The target is an acyl carrier protein from Saccharospirillum, or possibly one domain of it. Proteins of this family carry growing acyl chains between enzymes.

Target sequence: MEASLRNDIDAILSSILKLDTAEGLNRHQCDTWDSMAQVALVSALEGEFDLALSLDDAMQLNTLDDCVELVNRYL

The starting design is a 93-residue minibinder: MEEAIKSAIEKMGFSELGERIFLEMVNDAGKNKEIAEEVKNGLSDKERRRLIENGSTYAALLKEDYGDLSDEELDQVALAIATAKMVTDKERQ

Backbone model:
């Protein structure tokens, strides 16, 4: 388990969502996690980890766990 | 200086939605002055098409929430997003 990776991604996502942490949140439960936030999230992950996400990948990101799992697959 | 950013937005021809997204991404990066200099003169047609293609994934994400966007609006939103990504990624170099 890469705890530092999760912490890095949580910092990105929580900053976008304007929260202290994104742990336990689902995109459908969070008003600030709208489509503009999703764009910002995908862009930030691509820039931070040098990725090129597909639309399908970008649409699957609904939780912090989703983001961590996706990034791990491209590492 | 926000005047340079407003001039750049006019030169690029973003839609109202595209402008909001561009400004939000640029503001998050904190590079307002450098970004305005990068795009103040607009882009060639070839560069615009390339950026629209690069931004198409992001524009598709917005269609889920803003479902009545025309193809033209989606292109302008894609341009706005890809432009913002291009200028903020340069900051990371």
């Amino acid at each position: 388990m890469e705890a530092s990776l999760r912490n890095d991604i949580d910092a990105i996502l929580s900053s976008i969502l304007k929260l202290d942490t994104a742990e336990g949140l689902n995109r459908h439960q969070c008003d600030t996690w709208d489509s503009m936030a999703q764009v910002a999230l995908v862009s930030a992950l691509e820039g931070e980890f040098d990725l090129a996400l597909s639309l399908d990948d970008a649409m699957q990101l609904n939780t912090l766990d989703d983001c961590v799992e996706l990034v791990n697959r491209y590492l | 200086m926000e005047e340079a950013i407003k001039s750049a937005i006019e030169k690029m021809g973003f839609s109202e939605l595209g402008e909001r997204i561009f400004l939000e991404m640029v503001n998050d990066a904190g590079k307002n002055k450098e970004i305005a200099e990068e795009v103040k003169n607009g882009l060639s047609d070839k560069e615009r098409r390339r950026l629209i293609e690069n931004g198409s994934t992001y524009a598709a994400l917005l269609k889920e929430d803003y479902g009545d966007l025309s193809d033209e609006e989606l292109d302008q939103v894609a341009l706005a997003i890809a432009t913002a990504k291009m200028v903020t990624d340069k900051e990371r170099q």

The site centers on the target's helix running from S35 to G47, along with L55, A58 and nearby loops. All structures and binding changes here are computed, not measured in the lab. Each round mutates the incumbent, the best binder so far, and only an improvement replaces it.

## Round 1: A4I

The binder's A4, in helix 1, makes no steady contact with the target. Would you keep A4I or drop it?

Result: Either way; predicted binding doesn't shift, so the incumbent stays. Isoleucine finds no lasting contact either.

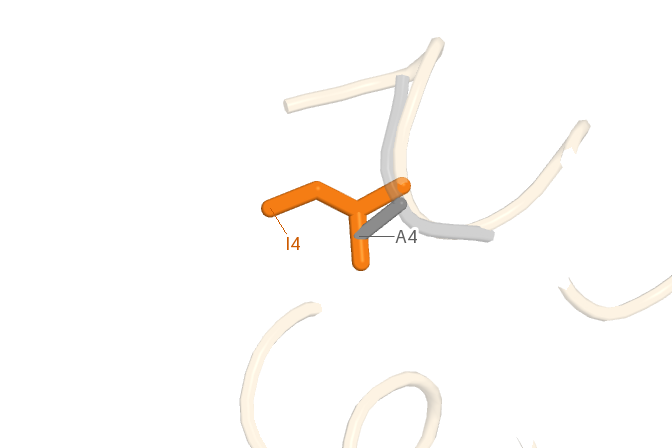
A4I, with the old binder overlaid on the new pose and no target residue close enough to draw; close-ups show old side chains in gray, new ones in orange and target residues in blue. Each close-up shows one of several predicted models, with close polar atoms joined by dashes; only those that persist from model to model count as bonds in the text.

## Round 2: M25W, L61E, I81F and R92Y

The binder's M25 (helix 2) grazes target V39 and S43, while L61 (helix 4) nestles against Q38, V39, L55 and A58. In helix 5, I81 touches V39 and R92 forms a salt bridge with E48. Would these four mutations compromise the binder's hold?

Result: Yes, the predicted hold weakens. The model cannot place this variant reliably. Putting a charge into L61's greasy pocket is a plausible cause, but no mutation is tested alone.

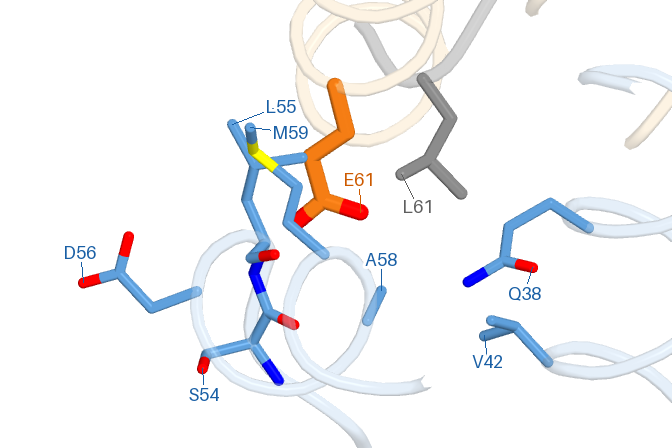
L61E, overlaid on the earlier pose, near target Q38, V42, L55 and A58.

## Round 3: R92K

The binder's R92 pairs with target E48. What does R92K do to affinity?

Result: Predicted affinity stays about level. Lysine trades the salt bridge for a hydrogen bond to the backbone of target G47, apparently an even exchange.

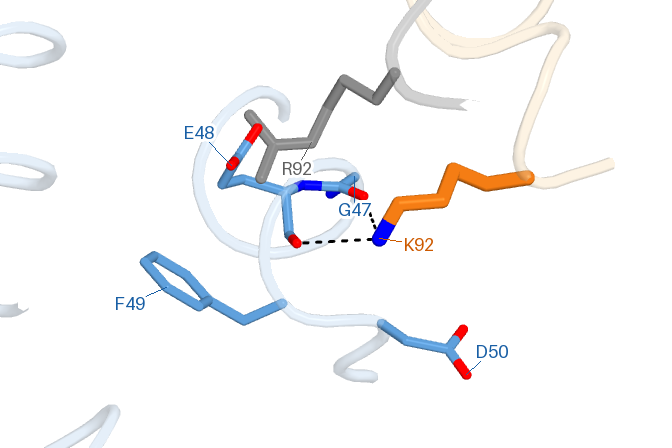
R92K, with the old binder overlaid on the new pose, beside target G47, E48, F49 and D50.

## Round 4: Y58R

In binder helix 4, Y58 lies across target V39, V42, S43 and E46, hydrogen bonding to E46. Would you keep Y58R?

Result: Either way; computed binding hardly moves. Arginine touches V42 and forms a salt bridge with E46, which binder K85 gives up. Binder E64 also pairs with target R27, so gains may offset losses.

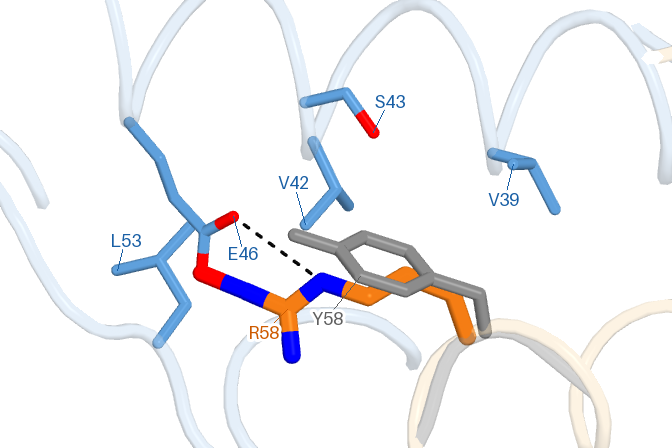
Y58R among target V39, V42, S43, E46 and L53.

## Round 5: S56V

The binder's S56, also in helix 4, has no lasting target contact. Would S56V loosen the hold?

Result: Yes, the modelled hold weakens. No reliable pose emerges, and the contacts don't explain the loss.

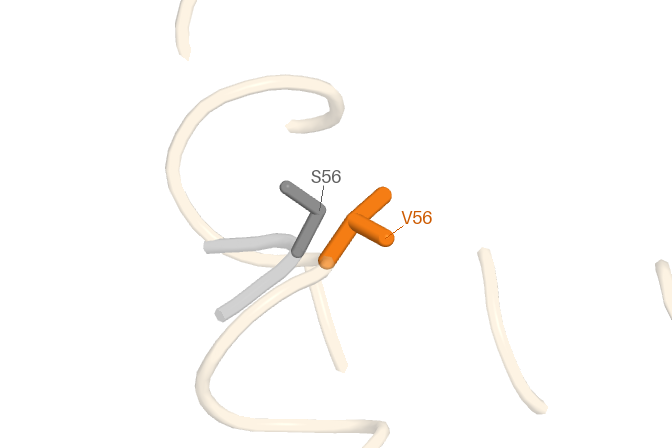
S56V, with no target residue close enough to draw.

## Round 6: R20K

In binder helix 2, R20 only brushes target M36. How does R20K affect affinity?

Result: Predicted affinity is about the same. The swap preserves the charge at a marginal contact, though the variant's pose is too uncertain to interpret.

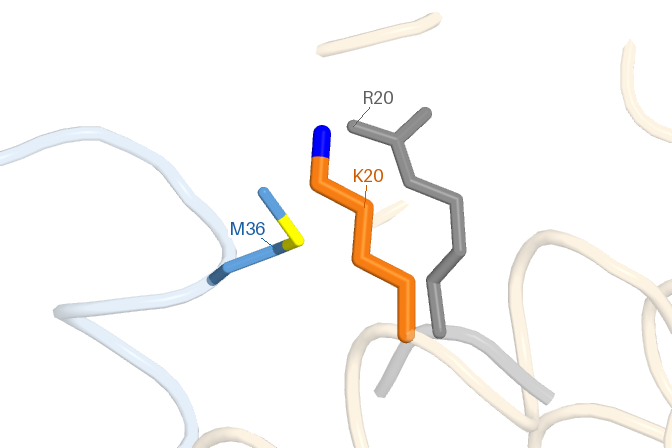
R20K near target M36.

## Round 7: Y58A

Back to the binder's Y58, which covers target V39, V42, S43 and E46. Keep Y58A or drop it?

Result: Drop it; predicted binding suffers, and the pose is uncertain. Since arginine is tolerated here, this pose probably needs a side chain long enough to reach V42 and E46.

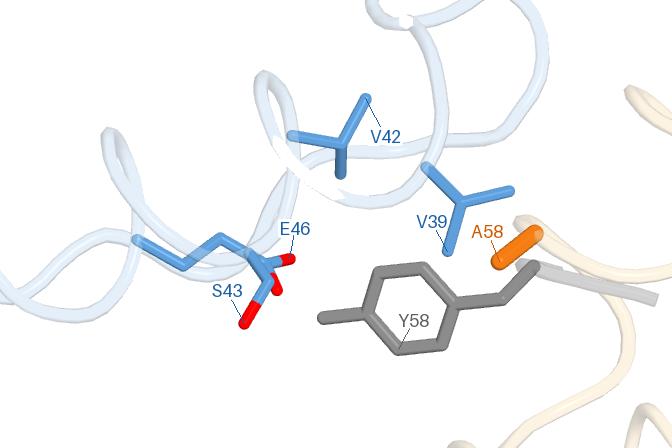
Y58A facing target V39, V42, S43 and E46.

## Round 8: K85R

In binder helix 5, K85 forms a salt bridge with target E46. Would K85R compromise the hold?

Result: Unlikely; the predicted hold stays much the same. Arginine rests on target S43 and hydrogen bonds to it, while binder R92 loses its bridge to E48. Either long, positive side chain seems to serve.

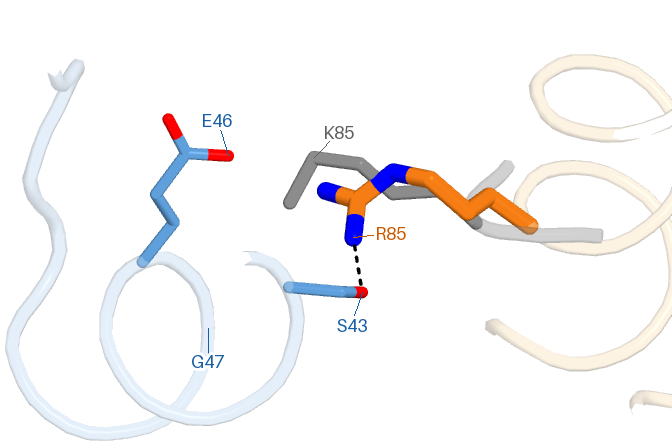
K85R beside target S43, E46 and G47.

## Round 9: R92P

The binder's R92 still pairs with target E48 in the incumbent. What does R92P do to affinity?

Result: It leaves computed affinity essentially alone. Proline makes no steady contact, suggesting that this salt bridge at the binder's tip contributes little.

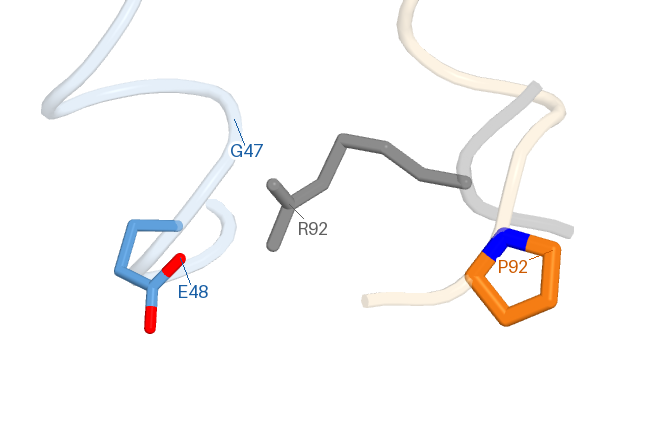
R92P near target G47 and E48.

## Round 10: L62H

In binder helix 4, L62 sits against target S35, M36 and V39. Would you keep L62H?

Result: Keep it; predicted binding improves greatly, making this the new incumbent. Histidine still touches M36 and V39 and adds a hydrogen bond to S35.

The pose also shifts, bringing binder S7, A8 and K11 onto M36. Binder Y58 loses V42 and its hydrogen bond to E46, and I81 leaves V39. Recruiting helix 1 to cover the exposed methionine may matter more than the histidine's own bond.

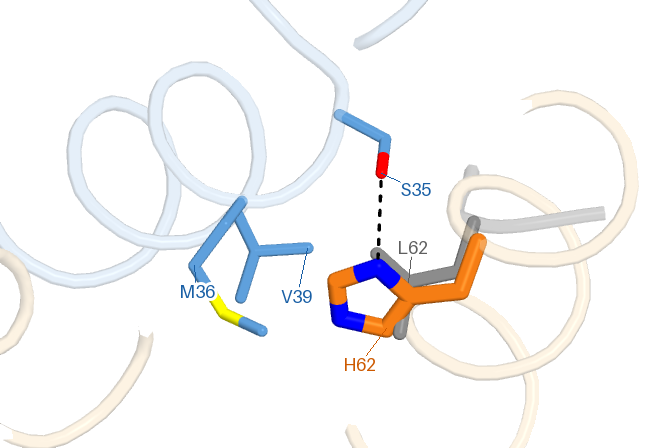
L62H against target S35, M36 and V39.

## Round 11: A4I

In the shifted pose, the binder's A4 just grazes target M36. Would A4I compromise the hold?

Result: Unlikely; the predicted hold tightens, and A4I joins the incumbent. Isoleucine presses against M36. The mutation that did nothing in round 1 probably helps now because a hydrophobic partner is within reach.

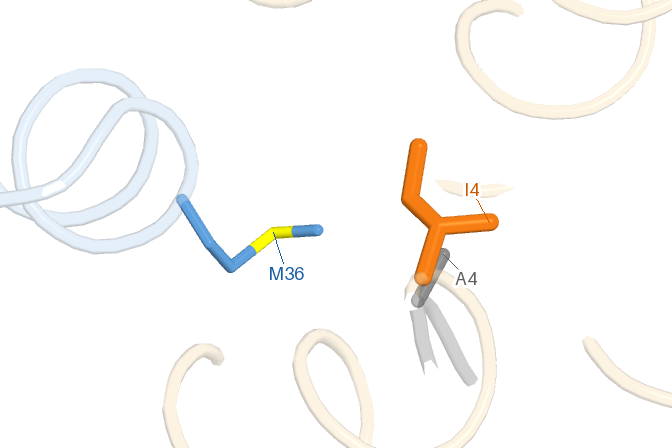
A4I next to target M36.

## Round 12: K85D

The binder's K85 now leans on target S43 and hydrogen bonds to it. What does K85D do to affinity?

Result: Predicted affinity falls sharply, and no dependable pose remains. Unlike lysine or arginine, aspartate is short and negative, so it may both miss S43 and repel the target's nearby E46.

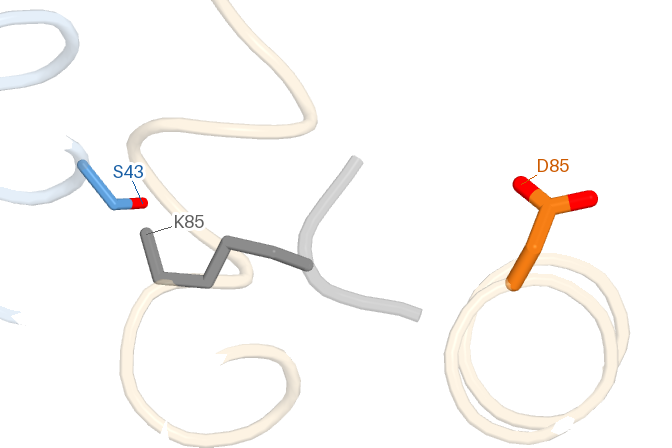
K85D, overlaid on the earlier pose, near target S43.

## Round 13: D45E

The binder's D45, in helix 4, has no steady partner on the target. Keep D45E or drop it?

Result: Either way; modelled binding barely changes, so the incumbent stands. Glutamate stays off the interface too. Elsewhere, binder K11 gains a hydrogen bond to the backbone of target T32, without evident benefit.

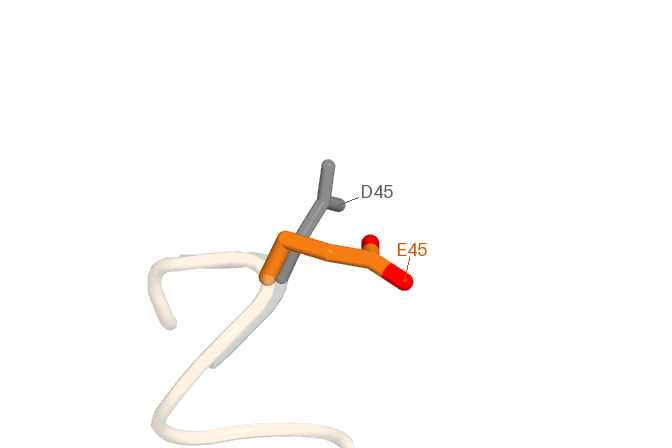
D45E, with no target residue near enough to show.

## Round 14: A8Q, R50V, Y58K and Y66Q

The binder's A8 touches target M36, R50 (helix 4) pairs with D50, Y58 rests on V39, and Y66, in a loop, skims S35. Would this set compromise the hold?

Result: Yes, the predicted hold weakens severely, leaving no trustworthy pose. Crowding M36, losing the salt bridge and uncovering V39 could each contribute, but their effects cannot be separated.

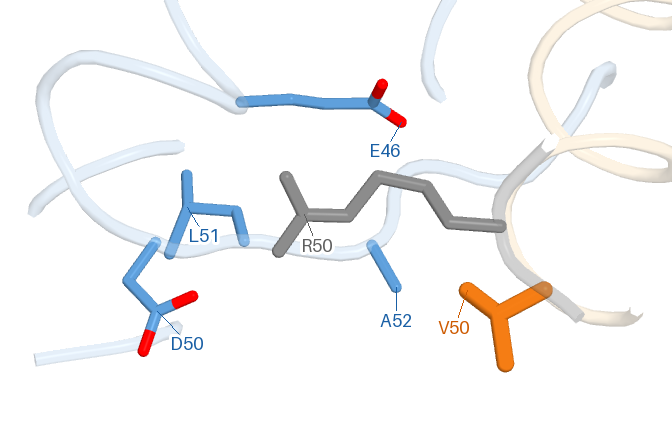
R50V, overlaid on the earlier pose, near target E46, D50, L51 and A52.

## Round 15: L17E, G55A, H62L and D75S

The binder's L17 (helix 2), G55 (helix 4) and D75 (helix 5) make no steady target contact. H62 touches target S35, M36 and V39 and hydrogen bonds to S35. What do these mutations do to affinity?

Result: They raise predicted affinity, and all four enter the incumbent. The restored leucine touches the same residues without the hydrogen bond, so histidine is evidently dispensable by now. The other three positions remain off the interface, and binder K11 bonds to the backbone of target T32.

The contacts don't explain the gain. Alanine may steady helix 4 better than glycine, but no single mutation can take the credit.

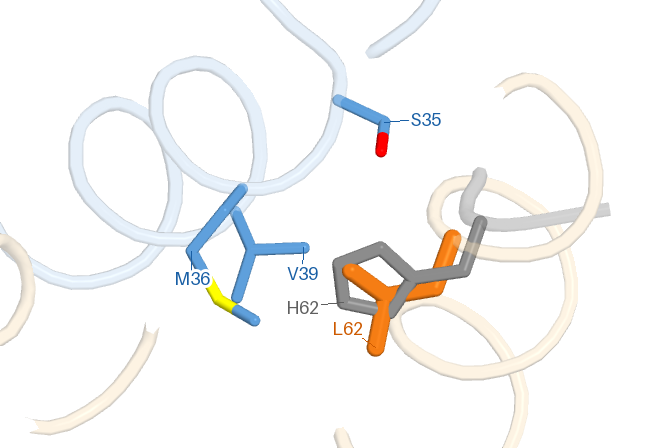
H62L beside target S35, M36 and V39.

## Round 16: E53Q

In binder helix 4, E53 has no lasting target contact. Would you keep E53Q?

Result: Either way; predicted binding holds about level, so it is not carried forward. Glutamine hydrogen bonds to the backbone of target L53, and binder R50 picks up A52, but these peripheral contacts seem to add little.

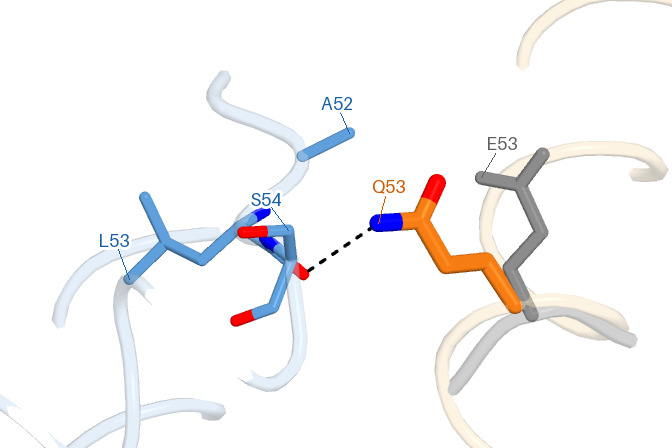
E53Q near target A52, L53 and S54.

## What this target wants

The best design comes from round 15 and carries A4I, L17E, G55A and D75S, with position 62 back to leucine. Its predicted binding is far better than the starting design's, and its interface is modelled with confidence.

Final sequence: MEEIIKSAIEKMGFSEEGERIFLEMVNDAGKNKEIAEEVKNGLSDKERRRLIENASTYAALLKEDYGDLSDEELSQVALAIATAKMVTDKERQ

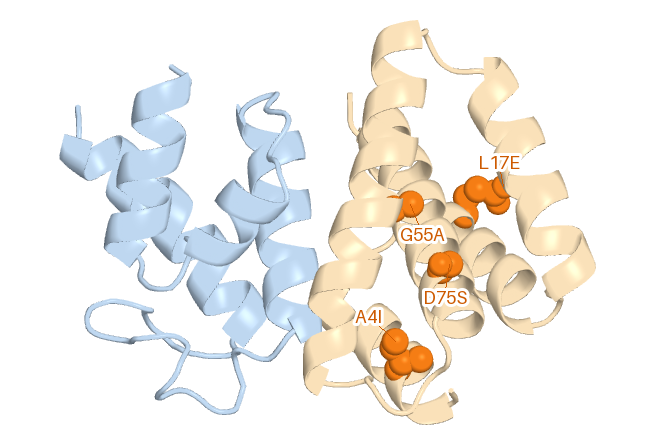
The final complex, with the target in pale blue, the binder in pale orange and side chains that differ from the start as orange spheres.

The predictions favor a binder that surrounds the target's M36 and V39 with largely nonpolar surface. Binder I4, S7, A8, K11, M12, L62 and I81 gather around M36, where isoleucine beats alanine at position 4 once helix 1 is in reach. M12, Y58, L61 and L62 cover V39, while T57, A60 and L61 meet target L55. Both leucine and histidine fit at position 62.

Around that core, the favored design complements a mostly acidic rim. Binder K11 pairs with target D34 and R50 with D50, while E64 meets the positive R27. Hydrogen bonds join binder N54 to E46, D65 to S35 and K85 to S43, though most of these polar contacts are not tested individually.

The predictions favor a large side chain at 58 and a long, positive one at 85. They argue against alanine at 58, aspartate at 85 and valine at 56 and, less certainly, against a charge in L61's pocket. Extra contacts at the edges, as at positions 53 and 92, are predicted to matter little.